Minibinder replacements against a Gnk2-homologous protein from Linum

The target was a Gnk2-homologous domain-containing protein from Linum, possibly just one domain of it. Its binding site consisted of a strand available for backbone pairing, a neighbouring helix, and a loop rich in aromatic and basic residues.

Target sequence: MRNLLRFSAAIFIIGTYIISGDDKSVATVMAWEFSFPDHHCSDLPIQEWSGLGKARAELLSDLVKLHWQPRYRFKHLTCIRETREKATMWARVDCNVDPSSDYCNKCLIAAKNFLDGNCKYFTGGRVVEIYNTCVMSFADYDVCAS

Starting binder, 80 residues: MSRPLSRAEAADAILANSDRSADEARALRRELRDLRGAEILSAERESFTDEDGNRIVREKLYYRDGGRVRAVIFQMEEPA

At the start, the binder's third strand paired with the target, with backbone hydrogen bonds from Ala71, Ile73 and Gln75 to target Arg81, Cys79 and Leu77, respectively. Binder Phe74 lay against target Leu66 and Thr78, while binder Arg70 formed salt bridges with target Asp62 and Glu82.

All structures and outcomes were computed rather than measured, with each effect judged by a structure prediction model's interface score. Each mutant was made from the best design so far, the incumbent, and compared with it.

1. M76R was inferior by the score. Binder Met76, on the third strand, had only grazed target Tyr72, Lys75 and His76, and the mutant could not be placed reliably. A positive charge may have been unwelcome beside this basic loop.

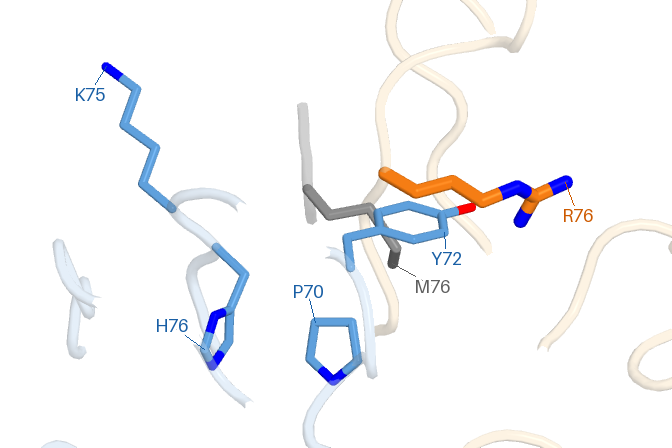
M76R overlaid on the incumbent's pose, with the old side chain gray, the new one orange, and target Tyr72, Lys75 and His76 blue. Dashes in these pictures mark polar contacts in a single prediction; the text follows the consensus of the predictions, so the two can differ.

2. R68K, F74M and Q75S together lowered predicted affinity. On the third strand, Arg68 had formed a salt bridge with target Glu82, Phe74 had covered target Leu66, and Gln75 had leaned on target Leu77. No dependable pose emerged. The smaller side chains may have sacrificed packing, but their effects could not be separated.

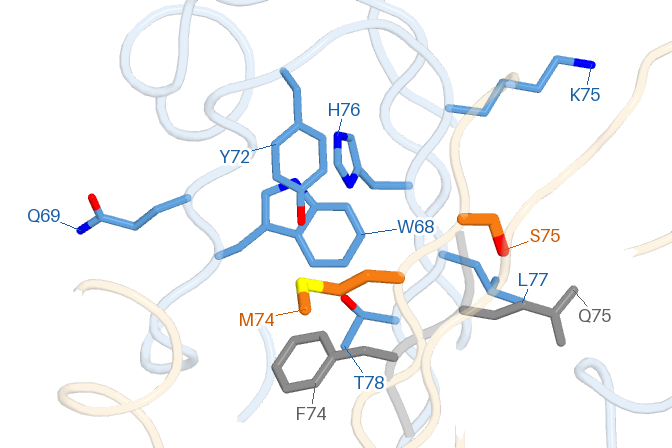
F74M and Q75S near target Trp68, Leu77 and Thr78.

3. L28P, L32V and I73E were predicted to impair binding, and the pose became uncertain. Neither leucine, both in the binder's second helix, had made steady target contact, whereas Ile73 had paired with target Cys79. Proline could have disrupted the helix, or glutamate could have put charge in a nonpolar spot.

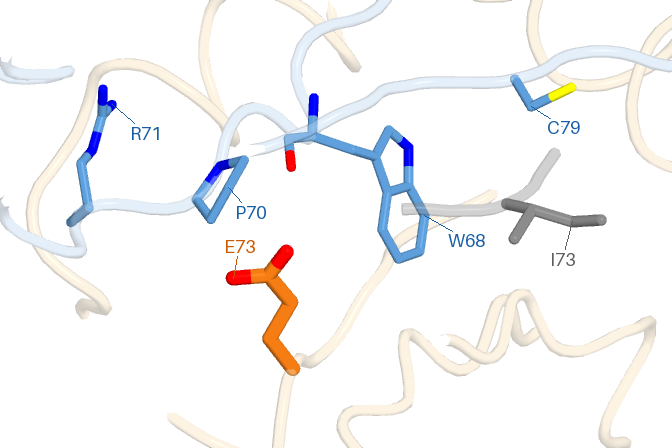
I73E overlaid on the incumbent's pose, with target Trp68, Pro70, Arg71 and Cys79.

4. R20A, E31A and E59D made a mutant far superior by the score, and it became the incumbent. Binder positions 20, in a loop, and 59, on the second strand, had no steady target contact before or after. In the second helix, Glu31 had brushed target Gln69, and Ala31 brushed target Leu66 instead. Elsewhere, binder Arg68 gained a salt bridge with target Glu58, and binder Val72 moved its packing from target Leu66 to Ile80. Removing a charge near a hydrophobic patch may have helped, although no replacement was tested alone.

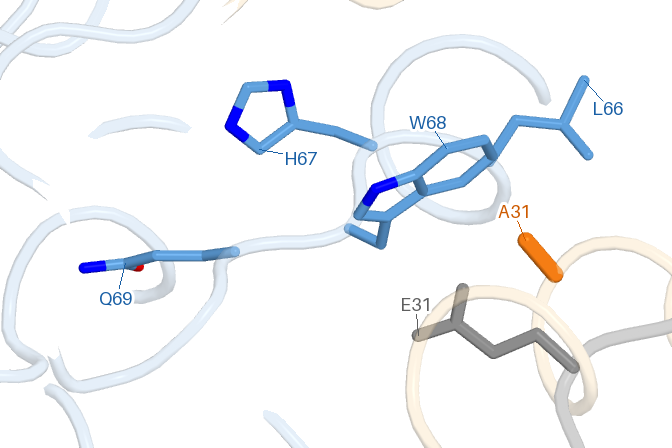
E31A near target Leu66, His67, Trp68 and Gln69.

5. L28F, I73M and M76D gave much lower predicted affinity, with no trustworthy pose. Binder Met76 had rested on target Arg73 and binder Ile73 had paired with target Cys79, while Leu28 lacked steady contact. Possible causes included lost nonpolar packing at 76 and a poor fit at 28 or 73.

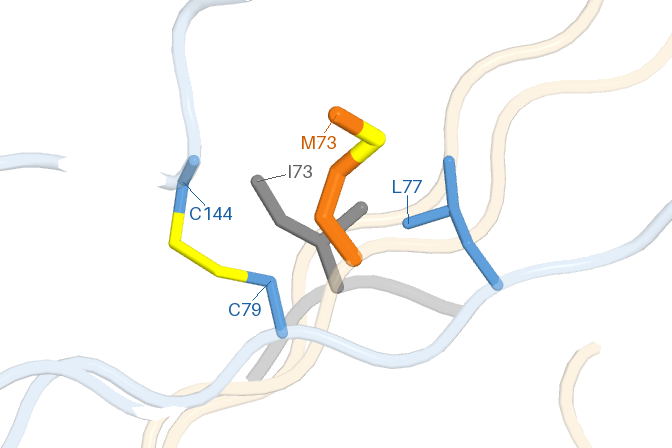
I73M overlaid on the incumbent's pose, with target Leu77, Cys79 and Cys144.

6. I73F alone was far inferior by the score and left the binder's placement unresolved. Ile73's contact with target Cys79 ran through the backbone, so it did not explain the loss. Isoleucine's beta-branched shape favors strands and may have supported the pairing better than a bulky ring.

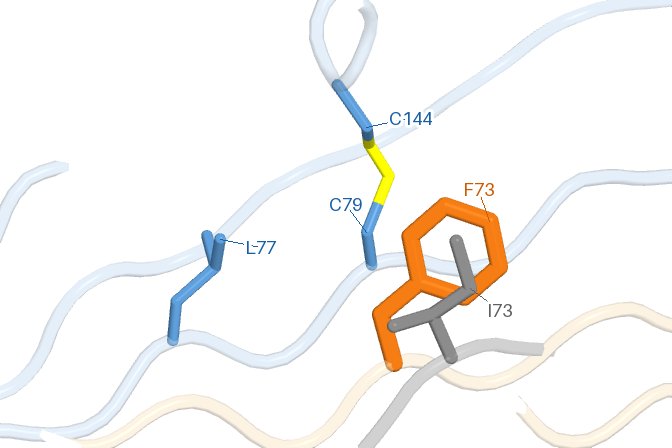
I73F near target Leu77, Cys79 and Cys144.

7. A31V was predicted to improve binding and was carried forward in the new incumbent. Where Ala31 had scarcely reached target Leu66, valine packed against both Leu66 and Trp68. Its extra methyl groups probably filled space between the binder's helix and this hydrophobic patch. Binder Glu24 also gained contact with target Trp68, and binder Met76 with target Pro70, although binder Glu77 lost a backbone hydrogen bond to target Lys75.

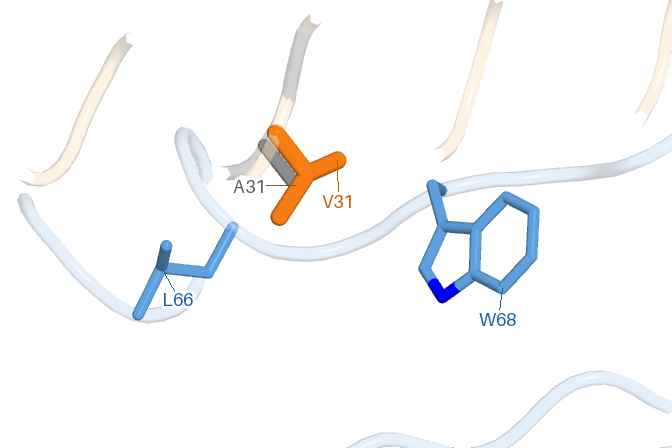
A31V near target Leu66 and Trp68.

8. With L35I, R68Y and P79T, predicted affinity was much lower. In the incumbent, helical Leu35 had met target Leu66, Arg68 had formed a salt bridge with target Asp62, and loop residue Pro79 had rested on target Tyr72 and Phe74. The mutant had no reliable pose, perhaps because it lost a charge and altered packing at once.

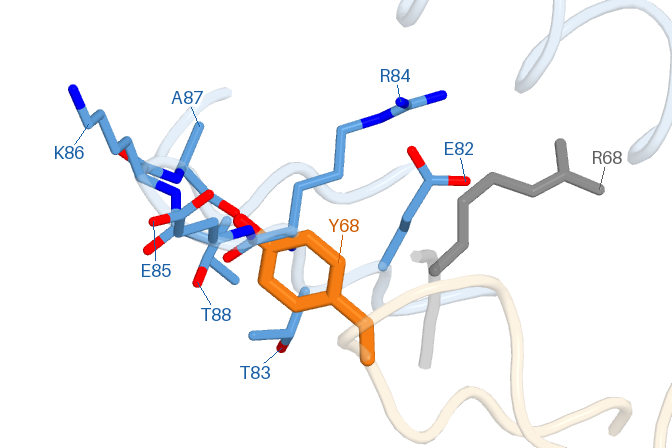
R68Y overlaid on the incumbent's pose, with target Glu82, Thr83 and Arg84.

9. E24K, Y63T and A71K were predicted to impair binding severely, and no convincing complex emerged. Binder Glu24, in the second helix, had formed a salt bridge with target Arg73, Tyr63 had skimmed target Leu66, and Ala71 had sat against target Arg81. Either new lysine might have been repelled by the nearby arginine.

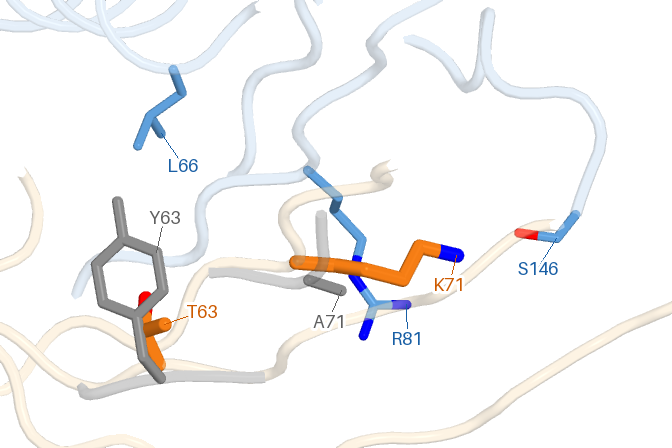
A71K and Y63T overlaid on the incumbent's pose, with target Leu66 and Arg81.

10. R70F was far inferior by the score. Phenylalanine kept the binder's packing against target Ile80 and Glu82 but lost the salt bridges to Asp62 and Glu82. This isolated replacement suggested that the acidic patch needed a positive charge as well as bulk.

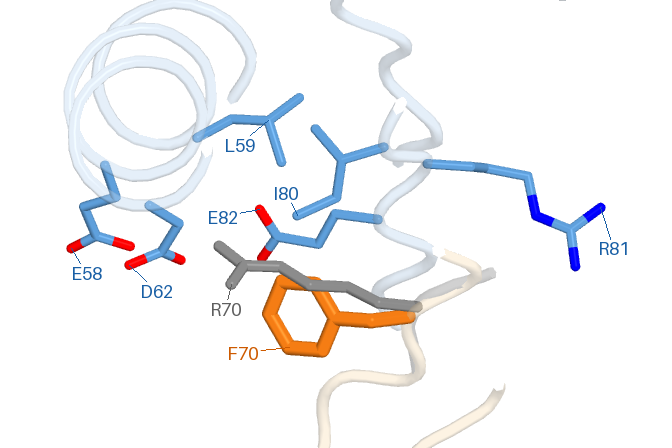
R70F near target Asp62, Ile80 and Glu82.

11. E24Q, R70I and Q75Y lowered predicted affinity sharply, leaving the pose in doubt. The first two removed the charges that had paired with target Arg73 and with target Asp62 and Glu82, a plausible cause. Tyrosine also added bulk where binder Gln75 had met target Leu77.

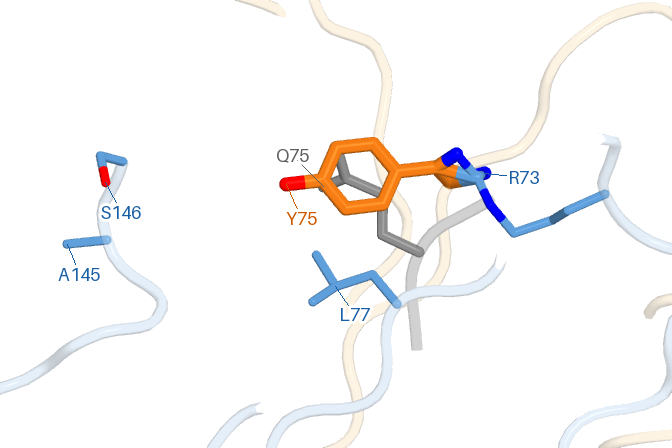
Q75Y near target Arg73 and Leu77.

12. V69T, R70E and Q75D were far inferior by the score. The strand pairing slipped: binder residue 69 bonded to target Glu82 instead of Thr83, and binder residue 75 to target Lys75 and His76 instead of Leu77. The new Glu70 formed a salt bridge with target Arg81, and binder Glu24 lost its hold on the target loop. Charge reversal beside the acidic patch may have contributed to the shift.

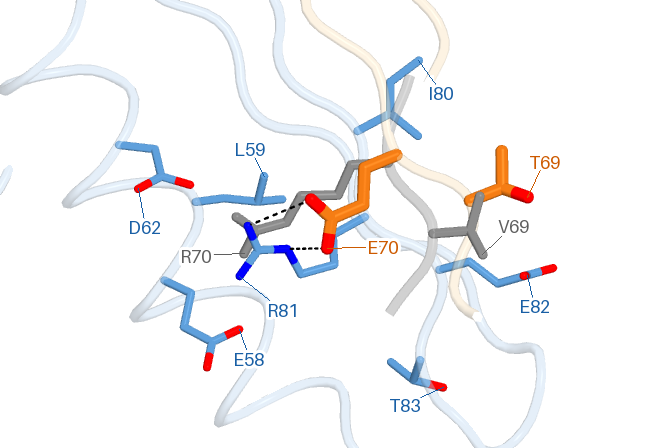
R70E and V69T near target Asp62, Arg81, Glu82 and Thr83.

13. Y62F, Q75D and M76F gave lower predicted affinity. Binder residue 62 still grazed target Arg81, Asp75 kept the contacts with target Leu77, and Phe76 added target Trp68 to methionine's former partners. The contacts did not explain the decline.

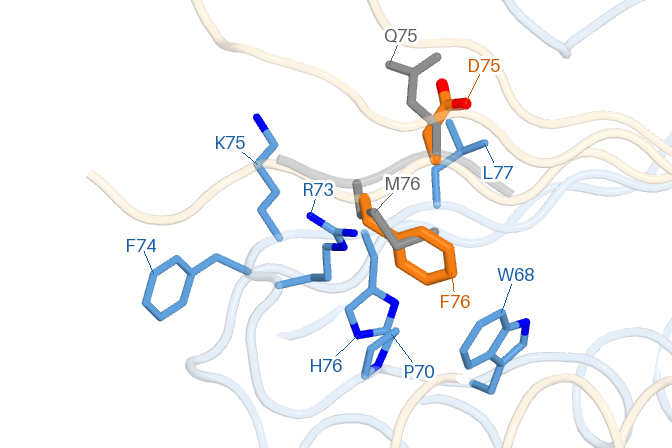
M76F and Q75D near target Trp68, Pro70, Arg73, His76 and Leu77.

14. E24K, L28V and A71G were predicted to impair binding greatly, and the mutant found no settled placement. Binder Glu24 and Leu28 had both touched target Trp68, and binder Ala71 had touched target Arg81. Repulsion from target Arg73, a shorter side chain at 28 and a more flexible strand could each have mattered.

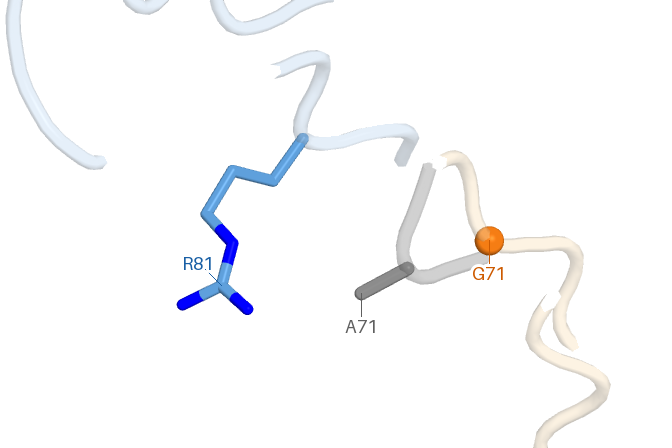
A71G overlaid on the incumbent's pose, with target Arg81.

15. The mutant with L28F, L35D and E78M was far inferior by the score and lacked a credible pose. Binder Leu28 and Leu35 had covered target Trp68 and Leu66, while loop residue Glu78 had formed a salt bridge with target Arg73. Crowding, a charge against the hydrophobic patch and the lost bridge were all plausible causes.

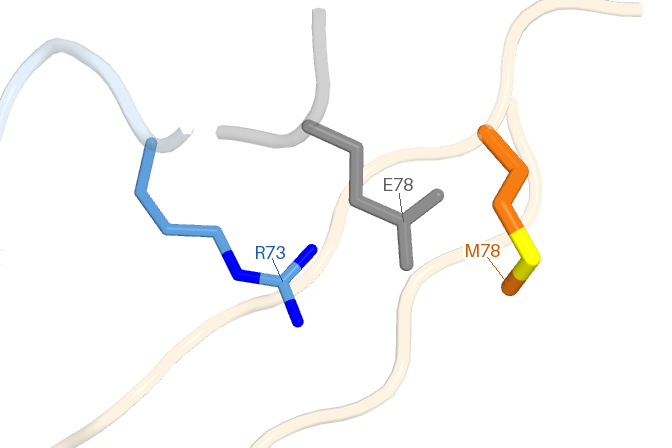
E78M overlaid on the incumbent's pose, with target Arg73.

16. R30S, F74Q and Q75D gave much lower predicted affinity. Ser30 lost arginine's light contacts with target Lys65, His67 and Trp68, while Asp75 stayed paired with target Leu77. Gln74 made hydrogen bonds to target Trp68, Gln69 and Thr78 but gave up phenylalanine's packing on Leu66. The polar contacts may have been a poor substitute for the ring, though every mutant containing Q75D also fared worse.

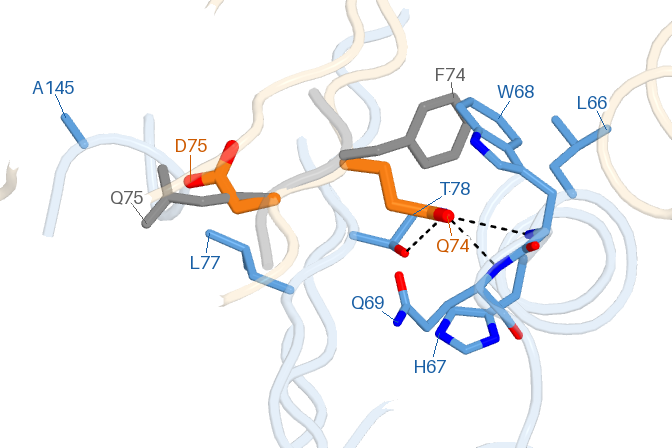
F74Q and Q75D near target Leu66, Trp68, Gln69, Leu77 and Thr78.

The best design overall was mutant 7, which differed from the start by R20A, E31V and E59D. It was far superior to the start by the score, and its interface was predicted with confidence.

Final binder: MSRPLSRAEAADAILANSDASADEARALRRVLRDLRGAEILSAERESFTDEDGNRIVRDKLYYRDGGRVRAVIFQMEEPA

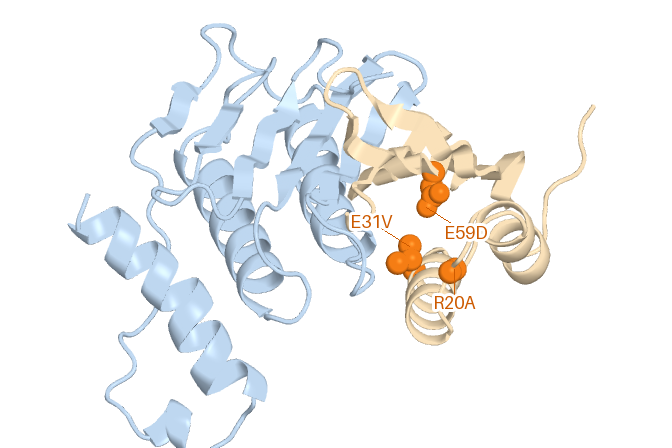
The final complex, with the target pale blue, the binder pale orange, and side chains that differ from the start as orange spheres.

The predictions favored a binder strand that paired with the target's backbone through positions 69, 71, 73, 75 and 77. Single replacements gave the clearest side-chain preferences: arginine at 70 facing target Asp62 and Glu82, isoleucine over phenylalanine at 73, methionine over arginine at 76, and valine over alanine at 31 against target Leu66 and Trp68.

Combined replacements gave weaker support for nonpolar binder Leu28, Leu35 and Phe74 around that hydrophobic patch, a small Ala71, Arg68 near the target's acidic patch, and Glu24 and Glu78 beside target Arg73. The predictions disfavored removing the positive charge at 70, adding positive charge near the target's basic loop and, more tentatively, putting polar groups against target Leu66.